Sequence changes in an antibody Fv designed against a Psittacicella protein

The target was a 4-oxalocrotonate tautomerase-like domain-containing protein from Psittacicella, possibly a single domain of it.

Target sequence: MPHITIKAFPRNLSAEQLAKLEEAVTQVIKEQLNATDQSISIDYVEYDPATWQEEVVAVEIKPRLDKLLRKPGYEV

Starting Fv, numbered sequentially along each chain (H: heavy, L: light): VH: QVQLQESGPGLVAPSQSLSITCTVSGFSLTSYNVNWVRQPPGKGLEWLGMIGARGSLYYNSALKSRLSISKDNSKSQVFLKMNSLHTDDTARYYCAREVEKGRSYWGQGTTVTVSS VL: DIVLTQSPASLSASVGETVTITCRASGNFEGLLAWYQQKQGKSPQLLVYYDSNLGDGVPSRFSGSGSGTQYSLKINSLQPDDFGSYYCQHVYLGIYTFGGGTKLEIK

In silico complex, binder last:
């Protein structure tokens, strides 16, 4: 039962671009986690660059830095 | 309505410290970041630092050793302190709330002159 | 540290002309550049945010564009009220940076 949250800077994605993103992520999760279409949920949340450090880094990147599958290349 | 207002000493001697207070209204300091920006006469804008909604601090690396930003959420006040003043620190000092959906809010600024 | 370099530093133009101001970054900061206008003796006013979005109440004759390290502010059909200084600005990893400014004067 995967739930995916994508947190990113705003980038003015169209509905078509969001659909392509959703399809690509869904396909990867189905293949790699053996998930069904019904079991996958995806959230896409945009954060202003001015709030990134307090709202994303401090909340979930820095506290779990040693456990991340992919570490940020920037200092946290 | 969102407002910010700076209050500072006006004239300060070199080598002394500068203290400026930004008083805000119409929003909570626990919900928005506040920036400090200065502008020397006839020159461009220079970012000094920021205090985040949650109290995180970021400083201009060139000035960091002389700067201290703090706030009192209950008094709706943000404080800038700068040590070891030079005449080059003469500027108009602004506080500003960060951009939100096509809006930014700046104080009118306060002029600080560093002169003997 | 990402540095923003504005060009030109100063510019003279006539009412009705179209002008373009550029802002070049020393590295990629993933966009979301802002542009500010500052009239003599006034606080800066937001014109553009997130590269190309107009601020509230900003006339459509202003437009922002660019990506990567190259950004532009275009002002079509200059009005008398458009003369003043213009600054680009970004925020990345908690650090804010302003460009050096462009002074736009009446010819």
């Amino acid at each position: 039962m995967p739930h995916i949250t994508i947190k990113a800077f705003p980038r003015n994605l169209s509905a078509e671009q969001l659909a392509k993103l959703e399809e690509a992520v869904t396909q990867v999760i189905k293949e790699q986690l053996n998930a069904t279409d019904q079991s996958i949920s995806i959230d896409y949340v945009e954060y202003d660059p001015a709030t990134w450090q307090e709202e994303v880094v401090a909340v979930e990147i820095k506290p779990r830095l040693d456990k991340l599958l992919r570490k940020p290349g920037y200092e946290v | 309505q969102v407002q910010l207002q700076e209050s500072g000493p006006g004239l300060v001697a070199p080598s002394q410290s500068l203290s400026i207070t930004c008083t805000v209204s119409g929003f909570s300091l626990t919900s928005y970041n506040v920036n400090w920006v200065r502008q020397p006469p006839g020159k461009g804008l220079e970012w000094l630092g920021m205090i985040g909604a949650r109290g995180s601090l970021y400083y201009n690396s060139a000035l960091k050793s002389r700067l201290s930003i703090s706030k009192d959420n209950s008094k709706s006040q943000v404080f800038l302190k700068m040590n070891s003043l030079h005449t080059d620190d003469t500027a108009r000092y602004y506080c500003a709330r960060e951009v939100e959906k096509g809006r930014s809010y700046w104080g009118q600024g306060t002029t600080v002159t560093v002169s003997s | 540290d990402i540095v923003l370099t504005q060009s030109p530093a100063s510019l003279s133009a006539s009412v009705g002309e179209t002008v373009t101001i550029t802002c070049r970054a020393s590295g990629n900061f993933e966009g979301l550049l802002a542009w500010y206008q500052q009239k003599q003796g006034k606080s800066p006013q937001l014109l553009v945010y997130y590269d190309s979005n107009l601020g509230d109440g900003v006339p459509s004759r202003f437009s922002g564009s660019g990506s990567g390290t190259q950004y532009s502010l275009k002002i079509n059909s200059l009005q008398p009220d458009d003369f003043g200084s213009y600054y680009c600005q970004h925020v990345y990893l908690g650090i804010y940076t302003f460009g050096g400014g462009t002074k736009l004067e009446i010819k």

All structures and binding changes described here are computational predictions, not experimental observations.

The first mutant, H:Y58F, was predicted to impair binding relative to the starting design. H:Y58, in CDR-H2, had packed against Q53 in a helix of the target. Phenylalanine kept the ring but lacked the hydroxyl, and the mutant could not be placed on the target with confidence. The hydroxyl may have suited the polar surroundings of the glutamine, although it had made no identified hydrogen bond.

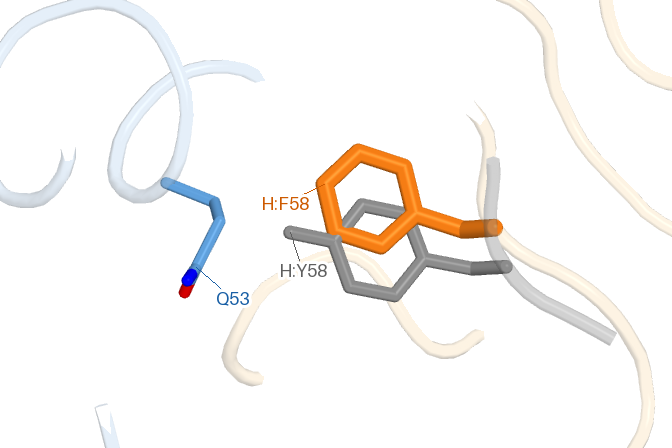
H:Y58F beside target Q53, with the old side chain in gray, the new one in orange and target residues in blue. Each close-up shows one of several predicted models, with close polar atoms joined by dashes; the text goes by what most predictions agree on, which may be fewer bonds.

L:Y96F, also made in the starting design, reduced predicted binding. This CDR-L3 tyrosine had only grazed target A50, and its replacement left the binding geometry uncertain. So marginal a contact did not explain the loss, and the starting design was retained.

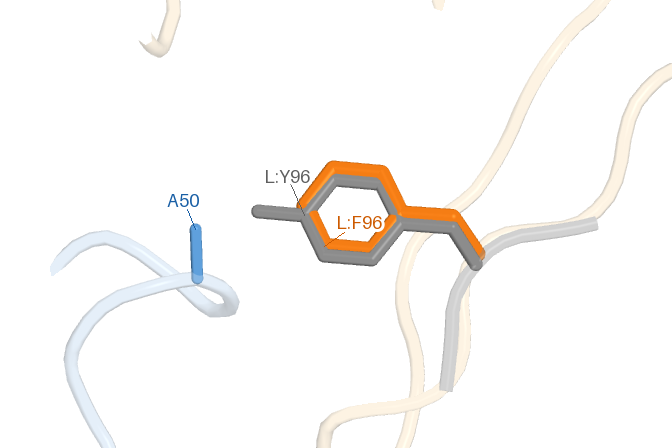
L:Y96F with target A50.

The triple mutant H:N33P+H:R54K+H:E100G was predicted to improve binding and became the best design so far. In CDR-H1, proline gave up the hydrogen bond from H:N33 to the backbone of target A50. In CDR-H2, H:K54 lost the arginine's salt bridge with target E55, but kept the packing and main-chain hydrogen bond to target E54 and added a bond to that residue's backbone. In CDR-H3, H:E100 had made no stable contact, whereas the backbone of H:G100 hydrogen-bonded to target D48.

Elsewhere, H:V99 now packed on target D48, and both L:S52 and the backbone of L:Y50 bonded to target N12, while L:E30 stopped packing on target F9. Removing a carboxylate near an acidic patch may have helped, but the gain could not be assigned to any one change.

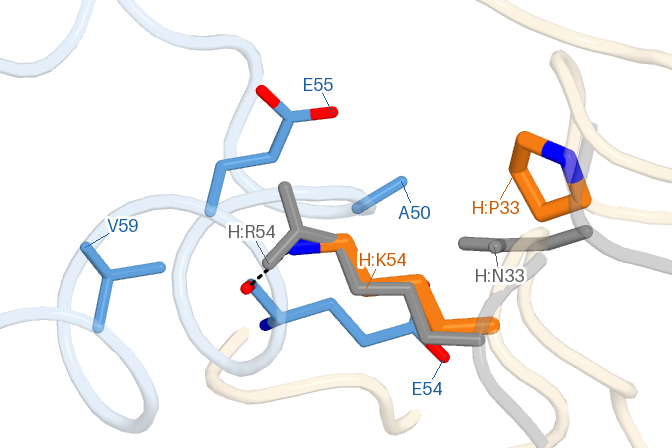
H:R54K and H:N33P with target A50, E54, E55 and V59.

H:K54R restored the original arginine, and predicted binding was essentially unchanged. Arginine made the same hydrogen bonds and packing with target E54 as lysine, without recovering the salt bridge to E55. Either long, basic side chain appeared to serve, suggesting that H:R54K had contributed little to the preceding gain. Lysine was kept.

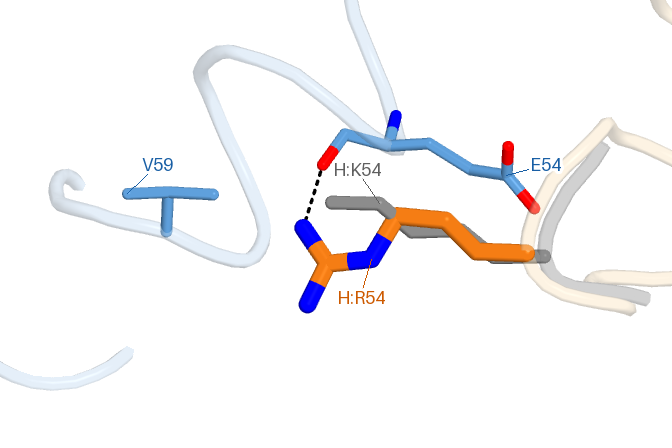
H:K54R with target E54 and V59.

L:Y50K was predicted to impair binding severely. The CDR-L2 tyrosine had linked separate target loops, packing on P10, hydrogen-bonding to D48 and bonding through its backbone to N12. No reliable complex was obtained with lysine. Although its charge might seem suited to an aspartate, a flexible chain probably could not replace a rigid ring that lay against the proline while presenting a hydroxyl to D48.

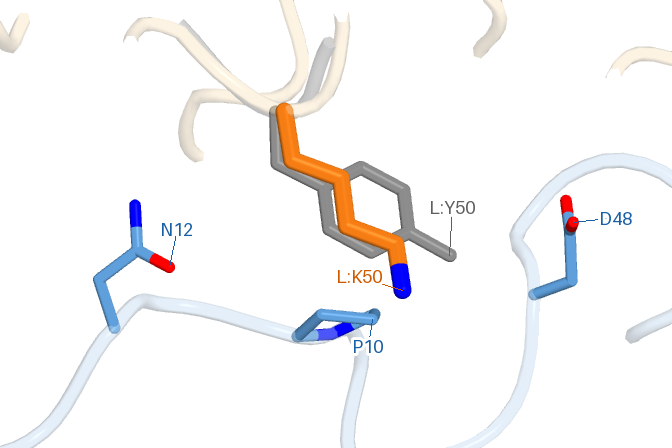
L:Y50K with target P10, N12 and D48.

With H:G52N, predicted binding was greatly reduced. The glycine made only glancing contact with target E54, but lay just before the stretch from H:A53 to H:S56 that hydrogen-bonded to that glutamate. The mutant had no well-defined binding mode. A side chain here may have crowded the target helix or distorted CDR-H2.

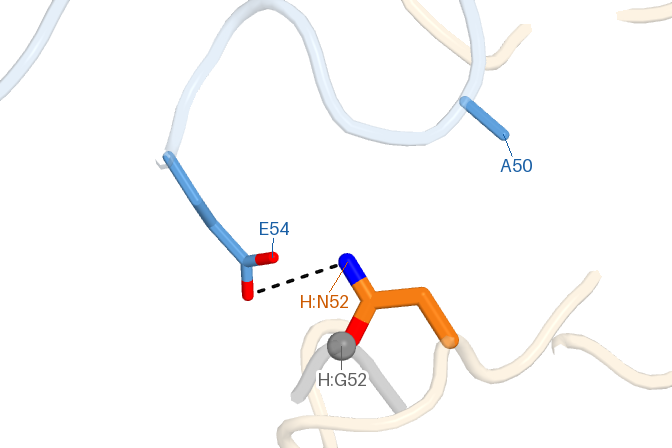
H:G52N with target A50 and E54.

The combination H:K54G+H:V99L+L:L32D also caused a large drop in predicted binding. It removed the lysine side chain that engaged target E54, enlarged the valine that packed on target D48, and put a carboxylate in place of the CDR-L1 leucine that covered target F9, P10 and P49. The resulting complex was too uncertain for contacts to be assigned. Burying a charge against those nonpolar rings would be costly, but no change was tested alone, and all three were discarded.

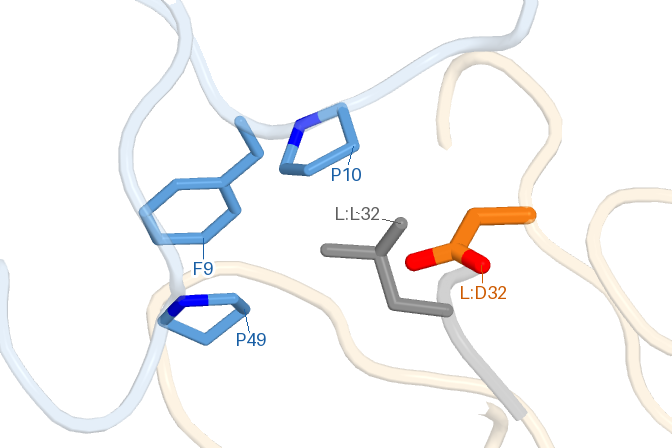
L:L32D with target F9, P10 and P49.

H:G55K left predicted binding about the same. The glycine's backbone had hydrogen-bonded to target E54, whereas lysine only brushed that residue and formed no salt bridge. The neighboring CDR-H2 bonds may have been enough to hold the glutamate. The change was not carried forward.

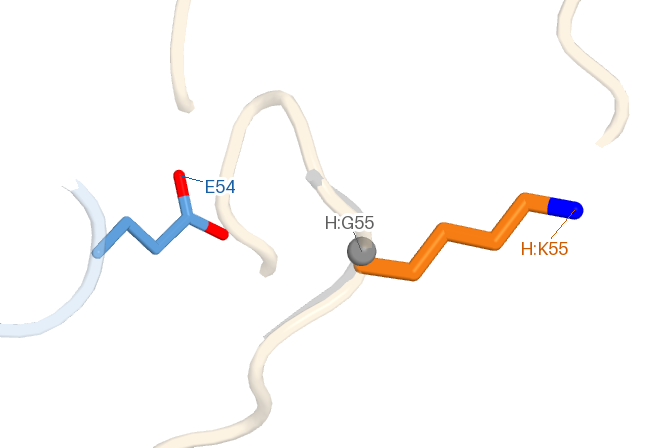
H:G55K with target E54.

H:E98H was predicted to improve binding and was adopted. The CDR-H3 glutamate had made no persistent contact, whereas histidine hydrogen-bonded to target D48 and packed on both D48 and A50. H:P33 gained packing on target T51, while H:V99 and H:G100 lost their contacts with D48. The benefit plausibly came from exchanging a like charge near the aspartate for a compact ring able to donate a hydrogen bond.

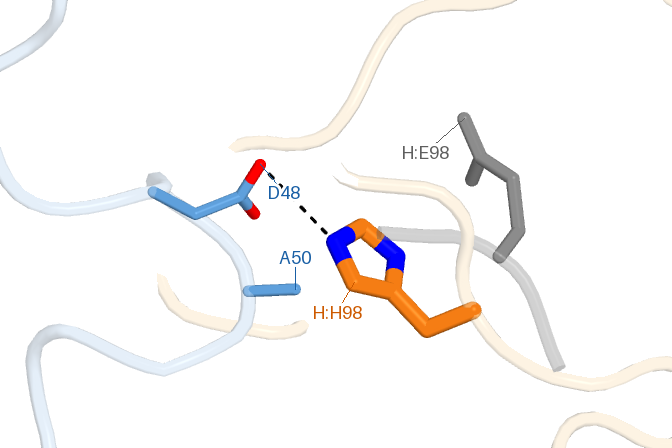
H:E98H with target D48 and A50.

For L:L93F, predicted binding was reduced relative to the new best design so far. The CDR-L3 leucine packed among target W52, Q53 and Y74, and phenylalanine retained these partners while also reaching target F9. The added contact therefore did not account for the result. The larger, flatter side chain may have fitted this aromatic cluster less comfortably, and leucine was kept.

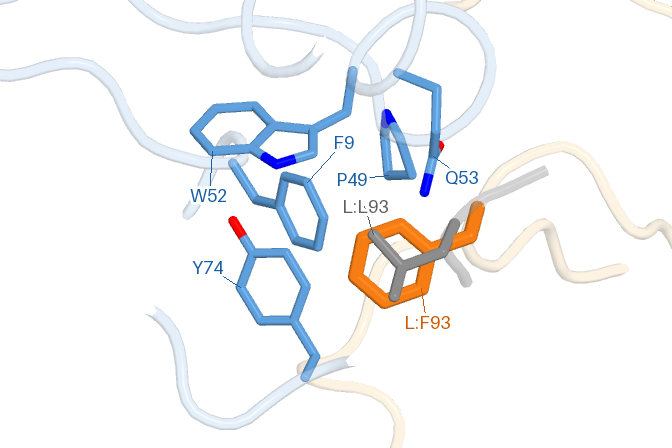
L:L93F with target F9, P49, W52, Q53 and Y74.

H:H98R was predicted to impair binding markedly. Arginine scarcely reached target D48, losing the histidine's hydrogen bond and its packing on D48 and A50. The disturbance spread, as H:M50 and L:V91 no longer packed on target A50 and L:L93 lost target Q53. Since histidine outperformed both glutamate and arginine, this position seemed to depend on size and shape rather than simply on positive charge.

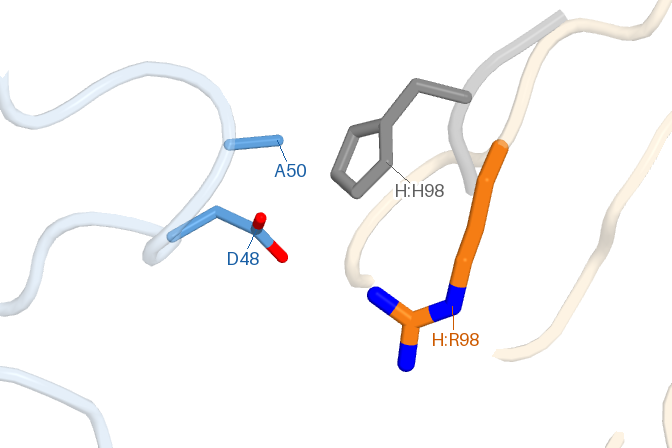
H:H98R with target D48 and A50.

H:G52N was tested again, now in the design carrying H:H98, and predicted binding again fell sharply. The glycine had still been in only slight contact with target E54, and asparagine once more gave no dependable placement of the antibody. The improvement in CDR-H3 had evidently not relieved the constraint in CDR-H2.

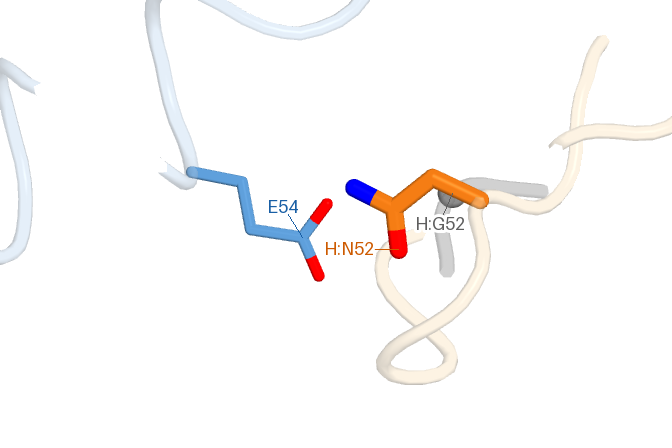
H:G52N with target E54.

H:G52W was likewise predicted to impair binding greatly. With a bulky indole replacing the glycine at the edge of target E54, the orientation of the antibody could not be resolved. That a small polar residue and a large aromatic one were both disfavored suggested a lack of room for a side chain, or a backbone conformation that needed glycine.

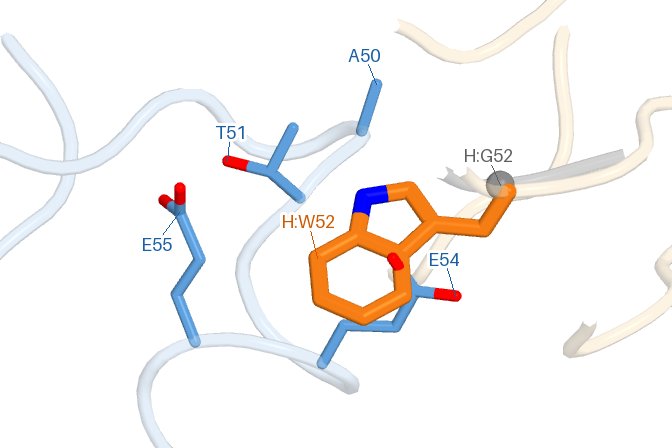
H:G52W, laid onto the earlier design's pose, with target A50, T51, E54 and E55.

L:Y96F was then repeated in the best design so far, where it was predicted to improve binding and was retained. The tyrosine now packed on target A50, which it had only grazed in the starting design, and phenylalanine preserved that packing. With the ring closer to the alanine's methyl group, shedding the hydroxyl may have removed a poorly satisfied polar group. The contacts did not establish this, but the opposite outcomes indicated that the effect depended on the surrounding sequence.

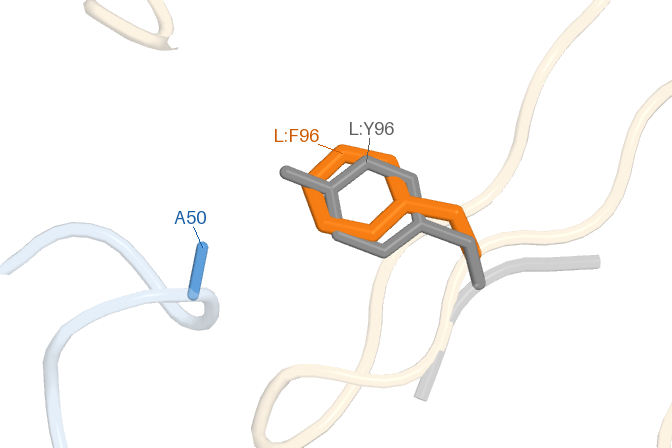
L:Y96F with target A50.

L:F29E produced a large improvement in predicted binding and was kept. Neither phenylalanine nor glutamate at this CDR-L1 position made lasting contact with the target, and the only new interaction was packing of L:L93 on target F9. The contacts did not explain a gain of this size. An indirect effect on the shape of CDR-L1, whose L:E30 and L:L32 faced the target, was one possibility.

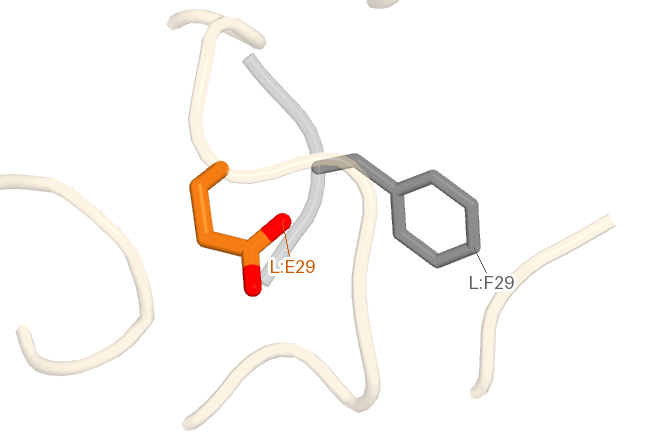
L:F29E, with no target residue close enough to be drawn.

The best design overall carried H:N33P+H:R54K+H:E98H+H:E100G+L:F29E+L:Y96F. Its predicted binding was greatly improved over the start, and its interface was modelled with confidence.

Final sequence: VH: QVQLQESGPGLVAPSQSLSITCTVSGFSLTSYPVNWVRQPPGKGLEWLGMIGAKGSLYYNSALKSRLSISKDNSKSQVFLKMNSLHTDDTARYYCARHVGKGRSYWGQGTTVTVSS VL: DIVLTQSPASLSASVGETVTITCRASGNEEGLLAWYQQKQGKSPQLLVYYDSNLGDGVPSRFSGSGSGTQYSLKINSLQPDDFGSYYCQHVYLGIFTFGGGTKLEIK

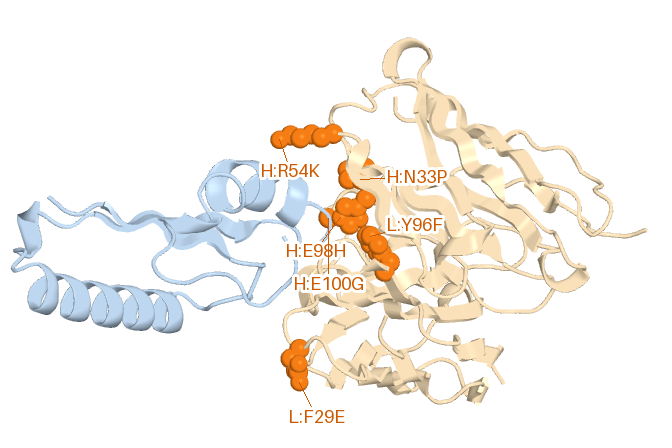
The whole final complex, with the target in pale blue, the binder in pale orange and side chains that differ from the start as orange spheres.

Taken together, the predictions favored a binder that gripped the target's acidic residues with well-placed hydrogen bonds and covered the nearby nonpolar surface with closely fitting side chains. Target E54 was held by the backbone of H:A53 to H:S56 and by the serine hydroxyl, with glycine preferred at H:52 and either lysine or arginine accepted at H:54. Target D48 was best served by the hydrogen-bonding rings of H:H98 and L:Y50, while L:Y50, L:S52 and L:N53 bonded to target N12.

Nonpolar contacts completed the modelled interface. L:L32 covered target P10 and P49, and H:M50, L:V91 and L:F96 surrounded target A50. L:Y92 lay against target F9, and L:L93 fitted among target F9, W52, Q53 and Y74, joining L:G94 in backbone bonds to P49. Glutamate was favored over phenylalanine at L:29 despite making no steady contact.

The predictions argued against adding a side chain at H:52, replacing the rings at H:98 or L:50 with long basic residues, and enlarging L:L93 to phenylalanine. Removing the H:Y58 hydroxyl was disfavored in the starting design, and an acid at L:32 remained suspect but was not tested alone. Phenylalanine at L:96 was favored only in the later design, where that position packed on target A50.